The surface our binder covers is a stretch of beta strands and adjoining loops, part greasy and part polar, on a LuxR family transcriptional regulator from Brevibacterium, of which we may be seeing just one domain.

Here is the target: MMTDNPHIQNLGELAEELLQKARGASSGRAAHSVYSGRYLKQALLTLTAGTTMAEHDSPPEATLQVLQGSVALSSAEESWDLRAGDIMTIPPEGTDARRGDNRGVTLRVQVTQ

And here is the nanobody we start from: QVQLQESGGGLVQAGGSLRLSCAASGSDLDIDEMGWYRQAPGKEREFVAAILLEVLLAYADSVKGRFTISRDNAKNTVYLQMNSLKPEDTAVYYCAVGVGKRDLTDYWGQGTQVTVSS

In silico complex, binder last:
């Protein structure tokens, strides 16, 4: 019923599919669009191992939410450990994601413009 | 279907610069991630750089600080500015885009050769 609505997506199911894709990719990462409108965009990002995440010169307003797994984020001066259920604003320039857990981590990235 | 047109490859001396471009075209494009990969002879294709939602940039450690990825959303075009090139950067460079609303399908370009001589 609810799953038959084209405006409804189950993020848990998408994250699992995306994890399988990331494990098959040589980069150890995969991304998938959840929503892309004029002002609001959301994507899932899966990391399977020690890949770096973005540096950003002029970030829009954005949040990063951990849906499953865990990730360590670090900059030159700080580090943060995030686990499933955690959300934060996109960090300052120079921040890298350096580790996921062994099973992988799935992040939901939300951006307003 | 998504079609990718890469350009900007060539022969350059070590220490030089090149700028790669990749234009994505097709109907109903919803491209959230664009990136670059490379493959040297006898090696596996490796990740170079990607940009997600104009927010998250990622670089391989081997190119960080020398390469810069950027995107022109109006043209669905991704660029890779490659500075301080080394012979180890010699490879075929592939553009990749993530257009995966239902099938999680990625599309790849045909590649452009970059050769860095000493």
């Amino acid at each position: 019923m609810m799953t038959d609505n084209p405006h409804i997506q189950n993020l848990g199911e998408l994250a699992e599919e995306l994890l399988q894709k990331a494990r098959g990719a040589s980069s150890g990462r995969a991304a998938h669009s959840v929503y892309s409108g004029r002002y609001l965009k959301q994507a899932l990002l899966t990391l399977t191992a020690g890949t770096t995440m973005a540096e950003h010169d002029s970030p829009p307003e954005a949040t990063l939410q951990v849906l499953q797994g865990s990730v360590a984020l670090s900059s030159a001066e700080e580090s943060w450990d995030l686990r499933a259920g955690d959300i934060m604003t996109i960090p300052p320039e120079g921040t890298d994601a350096r580790r996921g857990d062994n099973r992988g981590v799935t992040l939901r990235v939300q951006v307003t413009q | 279907q998504v079609q990718l047109q890469e350009s900007g490859g060539g022969l350059v001396q070590a220490g030089g610069s090149l700028r790669l471009s990749c234009a994505a075209s097709g109907s109903d494009l919803d491209i959230d991630e664009m990136g670059w990969y490379r493959q040297a002879p006898g090696k596996e294709r490796e990740f170079v750089a990607a940009i997600l939602l104009e927010v998250l940039l990622a670089y391989a450690d081997s190119v960080k600080g020398r390469f810069t990825i950027s995107r022109d959303n109006a043209k669905n075009t991704v660029y890779l500015q490659m500075n301080s090139l080394k012979p180890e950067d010699t490879a075929v460079y592939y553009c990749a885009v993530g257009v995966g609303k239902r099938d999680l399908t990625d599309y790849w370009g045909q590649g452009t050769q970059v050769t860095v001589s000493s």

Numbering runs sequentially along each chain, without an antibody scheme. Every structure here is computed rather than measured, as is every verdict on whether binding goes up, goes down or holds. Each step changes the parent, meaning the best nanobody so far.

We begin with L56M, K101Y and R102H, which are predicted to be neutral. In CDR2, methionine keeps leucine's contact with target M53, trading target V109 for L45 and R108. In CDR3, tyrosine retains the backbone hydrogen bond to target H32 and adds packing there, while position 102 stays peripheral. We keep the parent.

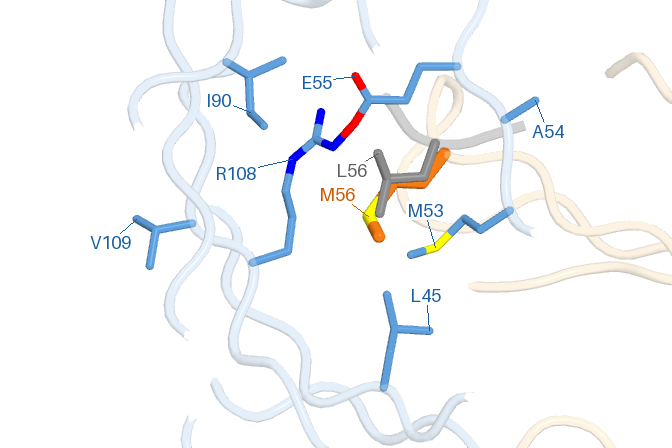
L56M near target L45, M53 and R108, with the old side chain gray, the new one orange and target residues blue. Throughout, dashed lines are the polar contacts of just the one model drawn; only those that persist from model to model count as bonds in the text.

Next come E33D, L57K, A58G and Y59G, which the calculation strongly disfavors. No reliable pose emerges. In the parent, E33 of CDR1 forms a salt bridge with target R29, and L57 lies against target A54 and H56. A shorter acid may fall short, and glycines may loosen CDR2.

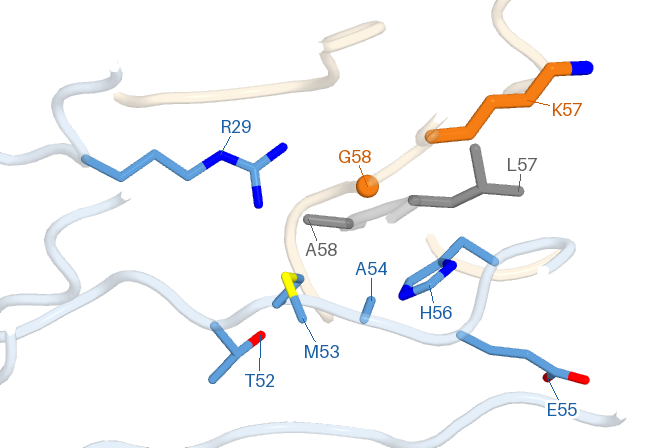
L57K and A58G near target M53, A54 and H56.

E33L, V55D, R102H and T105Y are predicted to diminish binding sharply, and the model cannot place this variant with confidence. Leucine cannot make the salt bridge to target R29, and aspartate puts a charge where valine touched target P60 and A62. Either could matter; the CDR3 positions had little or no contact.

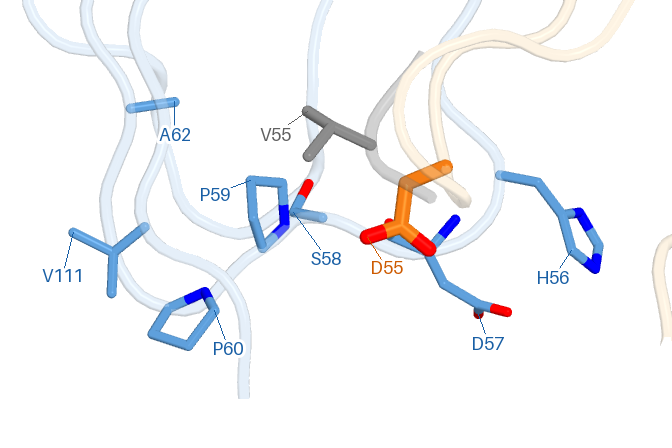
V55D near target P60 and A62.

V55L, L56Y and L57F underperform in silico. All enlarge CDR2 side chains that sat against the target, including its P60, M53 and H56. Their combined bulk may be awkward, but without a trustworthy pose that remains a guess.

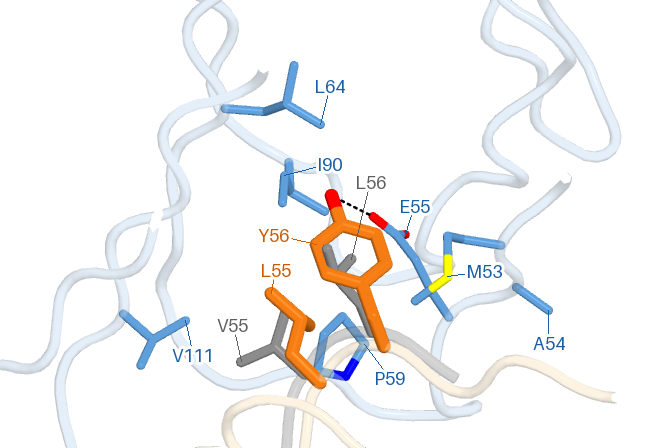
V55L and L56Y near target M53, A54 and P59.

With E33G, Y59D, G100M and L104P, the prediction is strongly deleterious, and the placement is uncertain. Glycine removes the acid that paired with target R29. The other positions hardly engaged the target, though proline could reshape CDR3.

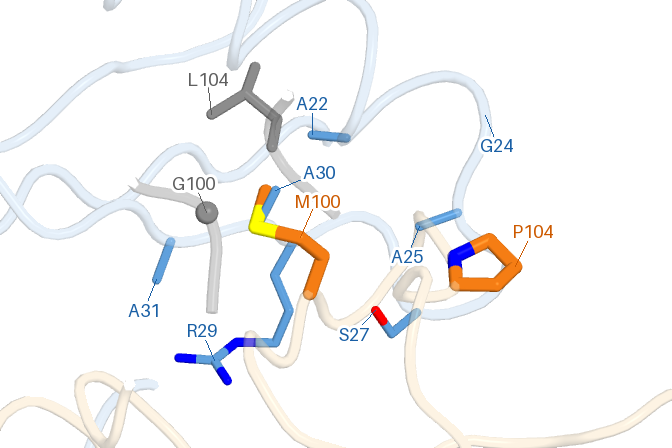
G100M and L104P, laid onto the earlier design's pose, near target A25, S27 and R29.

L57I, A58G and L104F leave predicted binding about level. Isoleucine keeps the backbone hydrogen bond to target A54 but no longer packs on it, and position 58 stays marginal. Where leucine had no steady partner, phenylalanine reaches target H32 and the helix residues E17, L18 and K21. Gains and losses may cancel, and the parent stays.

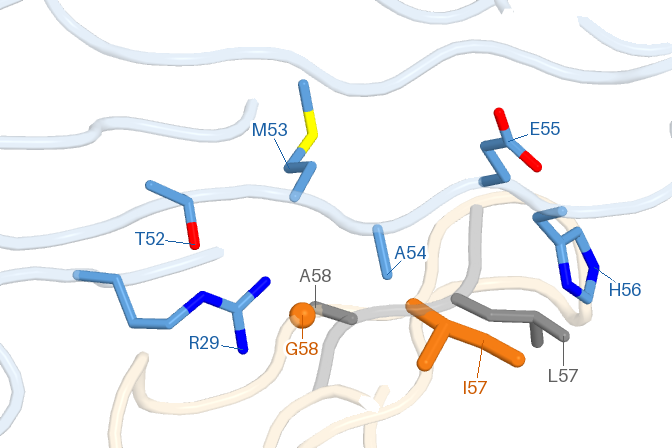
L57I and A58G near target M53, A54 and H56.

Now D30E, L52Y and L104F, which are predicted to boost binding greatly. The pose shifts. Position 52 leaves target L45, and its tyrosine spreads over target R29, A30, A31 and M53; small alanines plausibly leave room for a broad ring. F104 again meets the helix and target H32. Position 30 loses its hydrogen bond to target S36, while binder D32 gains one to target H32. Since L104F also appeared in a neutral step, we cannot simply credit it. This trio goes into our new parent.

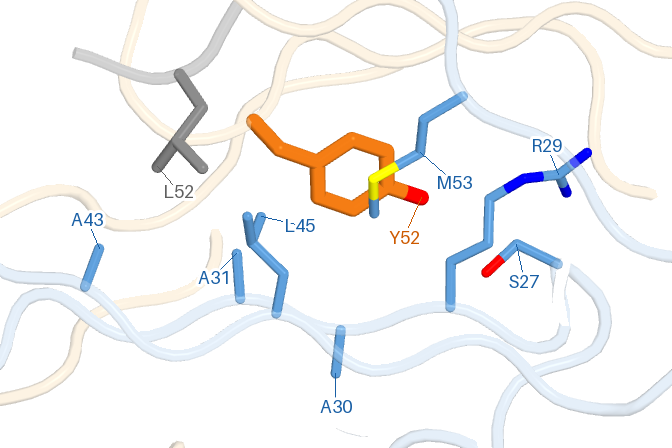
L52Y near target R29, A30, A31 and M53.

L57S, G98E and F104W are heavily disfavored by the calculation. Serine preserves the contacts at 57, and E98 gains a salt bridge to target K21, but binder E33 loses the one it had there in the shifted pose. Tryptophan touches only target K21, giving up E17, L18 and H32. Perhaps the larger ring fits this patch poorly.

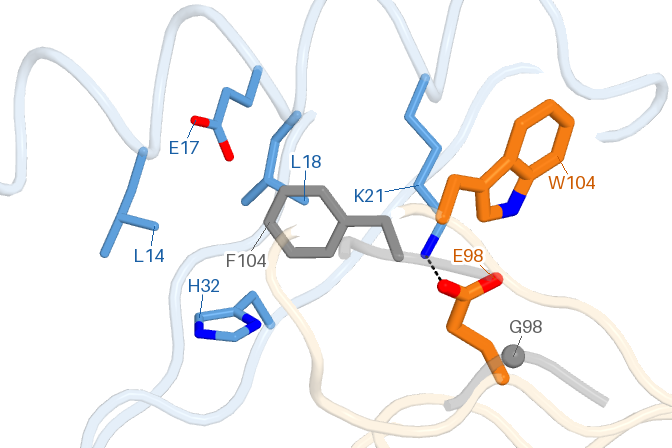
F104W and G98E near target E17, L18, K21 and H32.

E54G, V55I, L56F and L57T outperform the parent in silico. Glycine replaces a barely engaged acid. Position 55 extends its backbone bonding from target H56 to D57, and threonine keeps the backbone bond to target A54. Phenylalanine holds leucine's contacts with target L45, M53 and E55 and adds V109. I would infer a snugger CDR2, without singling out a change. All four carry forward.

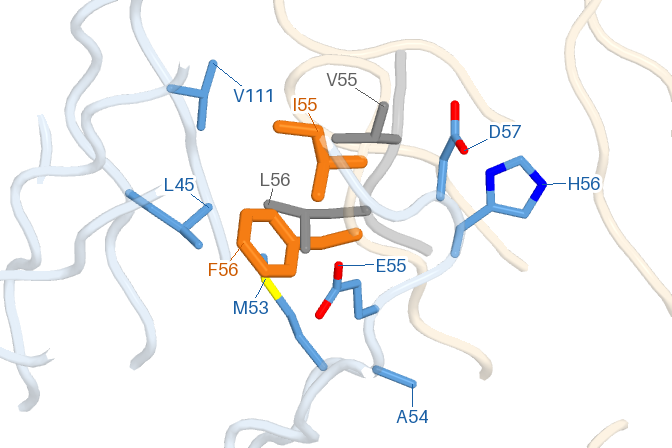
L56F and V55I near target L45, M53, H56 and D57.

E30Y, T57Y and R102N are predicted to diminish binding. In this parent, E30 hydrogen bonds to target S33 and forms a salt bridge with target K41; tyrosine makes no lasting contact. Position 57 keeps its partners and 102 remains marginal, so the contacts offer little further explanation.

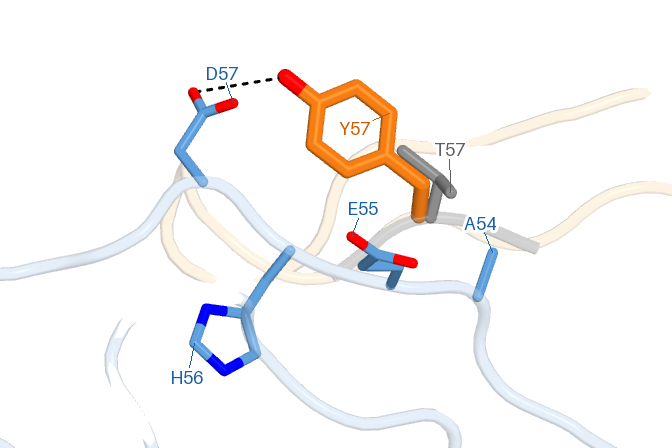
T57Y near target A54 and H56.

D32P, E33G and F104S underperform by a wide computed margin. Proline still rests on target A31, H32 and S33 but drops aspartate's hydrogen bonds to S33. Glycine gives up the salt bridge to target K21 and the bond to target A31's backbone. Serine swaps the ring's packing for a backbone bond to K21. Polar anchoring and helix coverage go together, and both losses probably hurt.

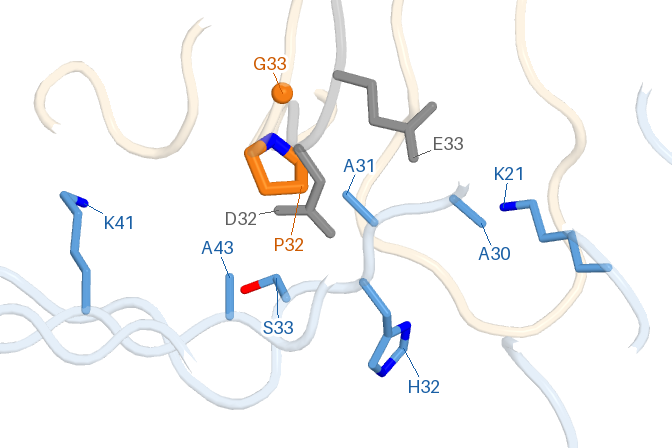
D32P and E33G near target K21, A31, H32 and S33.

D32G, Y52D and G100F are predicted to be severely deleterious, and yield no dependable pose. Glycine lacks the carboxylate that bonded to target S33, and aspartate replaces a ring covering target A31, L45 and M53, a mostly nonpolar floor that should suit a charge poorly. Position 100 had only brushed target H32.

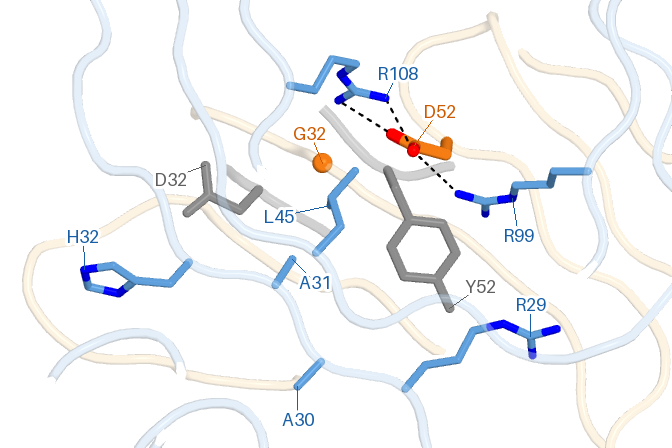
Y52D and D32G near target R29, A31, H32 and L45.

The calculation also comes down hard on D32Y, T57N, A58M and G98S. Tyrosine retains only packing on target A31, asparagine loses packing on target H56, and S98 finds no partner. Methionine moves from alanine's spot on target R29 to L45 and M53. The pose shifts, with binder E33 leaving target K21 for R29, which suggests a disrupted CDR1 network.

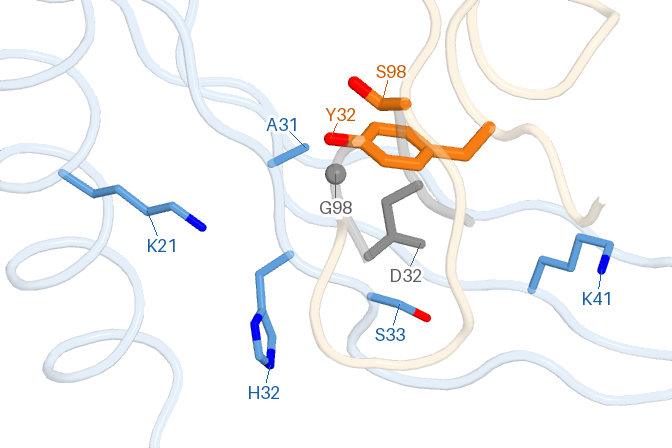
D32Y and G98S near target K21, A31 and S33.

For E30L, D32F, G54K and F104S, predicted binding falls steeply, and no pose is convincing. Greasy side chains replace the acids that bonded to target S33, and serine removes the ring from the helix. Position 54 had little contact to lose.

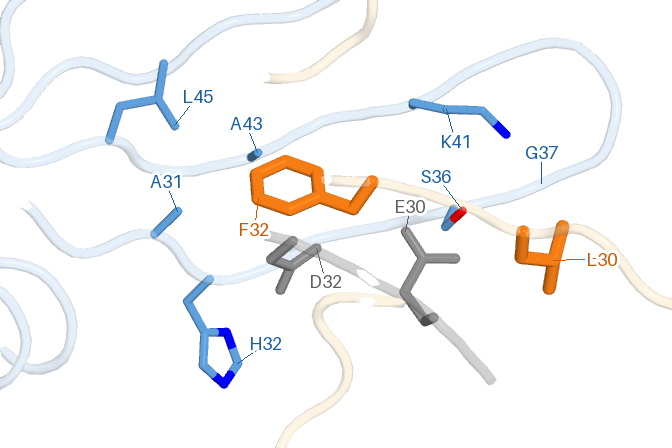
D32F and E30L near target A31, H32 and K41.

E30D, G54E and T57D come out neutral in silico. The shorter acid at 30 loses target S33 and K41, and E54 has no steady partner. D57 keeps the backbone bond to target A54 and adds a hydrogen bond to target H56. Binder E33 loses its salt bridge to target K21, so that bridge seems dispensable here. The parent stands.

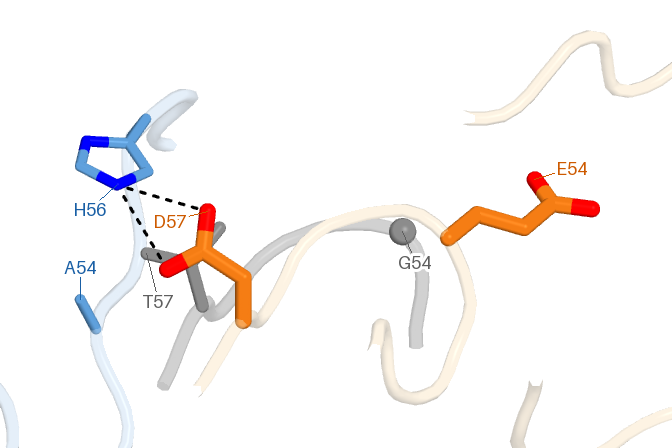
T57D and G54E near target A54 and H56.

I55E, G100S and K101N are predicted to be beneficial. Glutamate keeps the backbone bond to target H56, loses that to target D57, and adds a hydrogen bond to target Q110. Serine, where glycine only grazed target H32, bonds to the backbone of target S33; position 101 stays peripheral. The new bonds may outweigh the likely repulsion between binder E55 and the target's own E55. This becomes the parent.

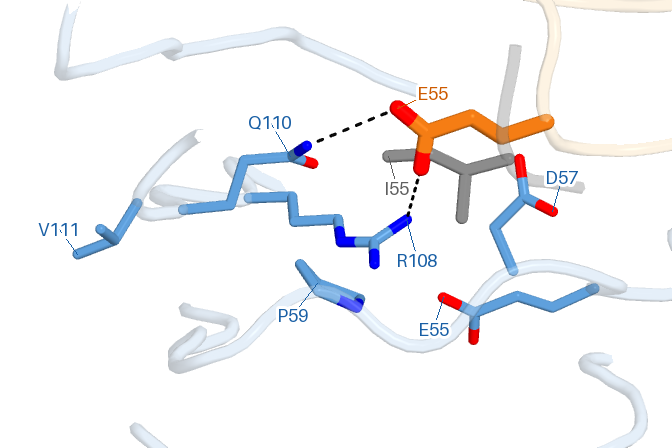
I55E near target E55, D57 and Q110.

E55G, T57I and A58G are disfavored by the calculation. Position 55 loses its bonds to target Q110 and H56, isoleucine cannot match threonine's hydrogen bond to that histidine, and position 58 stops packing on target R29. Relieving the like-charge contact apparently does not compensate.

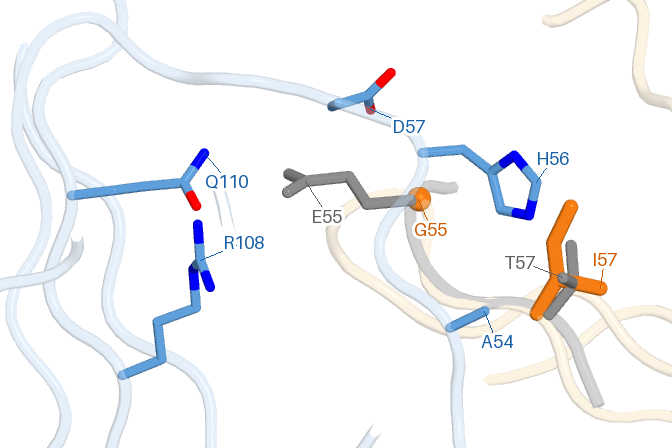
E55G and T57I near target A54, H56 and Q110.

D32N, Y52R and E55L are predicted to weaken binding greatly, with no credible pose. Asparagine removes the charge beside target H32, arginine puts a positive charge where the ring lay on target R29, and leucine cannot bond to target Q110. We cannot apportion the blame.

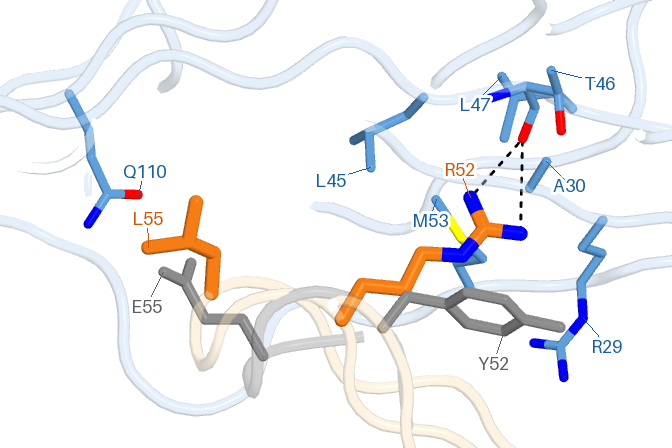
Y52R and E55L near target R29, A30, M53 and Q110.

E55W, F56W and F104L underperform in silico. W55 gains packing on target K41, D57, P59 and V111 but loses the bond to target Q110. W56 keeps target L45, M53 and E55 but lets go of R98 and R108. Leucine retains much of the helix contact, while binder E30 and S100 lose their bonds to target S33. Extra bulk seems a poor trade for those polar contacts.

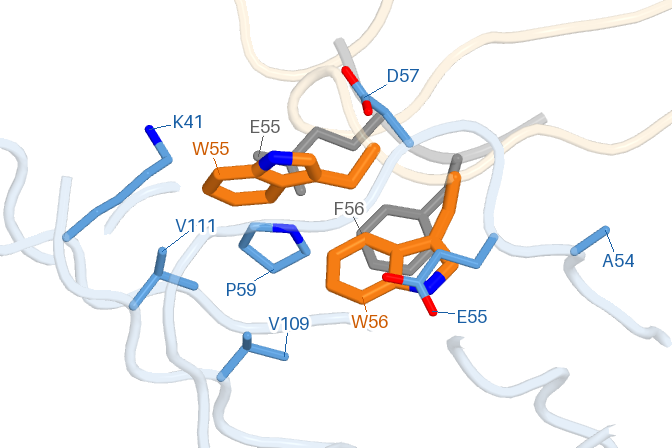
E55W and F56W near target E55, D57, P59 and V111.

So the best design is the parent we reached with I55E, G100S and K101N. It is predicted to bind far better than the start, with a confidently modelled interface, and carries D30E, L52Y, E54G, V55E, L56F, L57T, G100S, K101N and L104F.

Here is its sequence: QVQLQESGGGLVQAGGSLRLSCAASGSDLEIDEMGWYRQAPGKEREFVAAIYLGEFTAYADSVKGRFTISRDNAKNTVYLQMNSLKPEDTAVYYCAVGVSNRDFTDYWGQGTQVTVSS

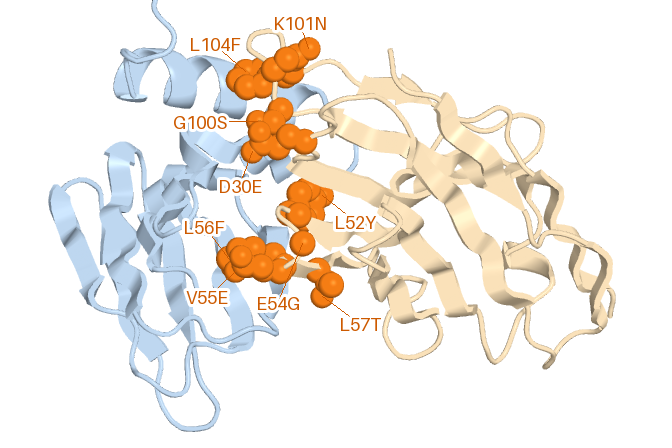
The whole final complex, target pale blue and binder pale orange, with side chains that differ from the start as orange spheres.

What, then, does this target want? Since changes always came in groups, we are reading patterns. The predictions favor aromatic rings at three binder positions: tyrosine at 52 over target R29, A30, A31 and M53; phenylalanine at 56 against target L45 and M53; and phenylalanine at 104 between the target's helix and its H32. Binder L53 adds nonpolar packing on target A43 and L45.

Around those rings, they favor polar anchors. Keep binder D32 and E33 against the target strand from A31 to S33, with E33 also reaching target K21; every variant replacing either fared far worse in the calculation. An acid suits 30, and serine at 100 can bond to the backbone of target S33. Let CDR2 pair its backbone with target A54 and H56, with glutamate at 55 reaching target Q110 and a small polar residue such as threonine at 57.

And the predictions argue against a charge at 52, tryptophan at 56 or 104, shrinking the ring at 104, and trading the polar anchors for glycine or greasy bulk.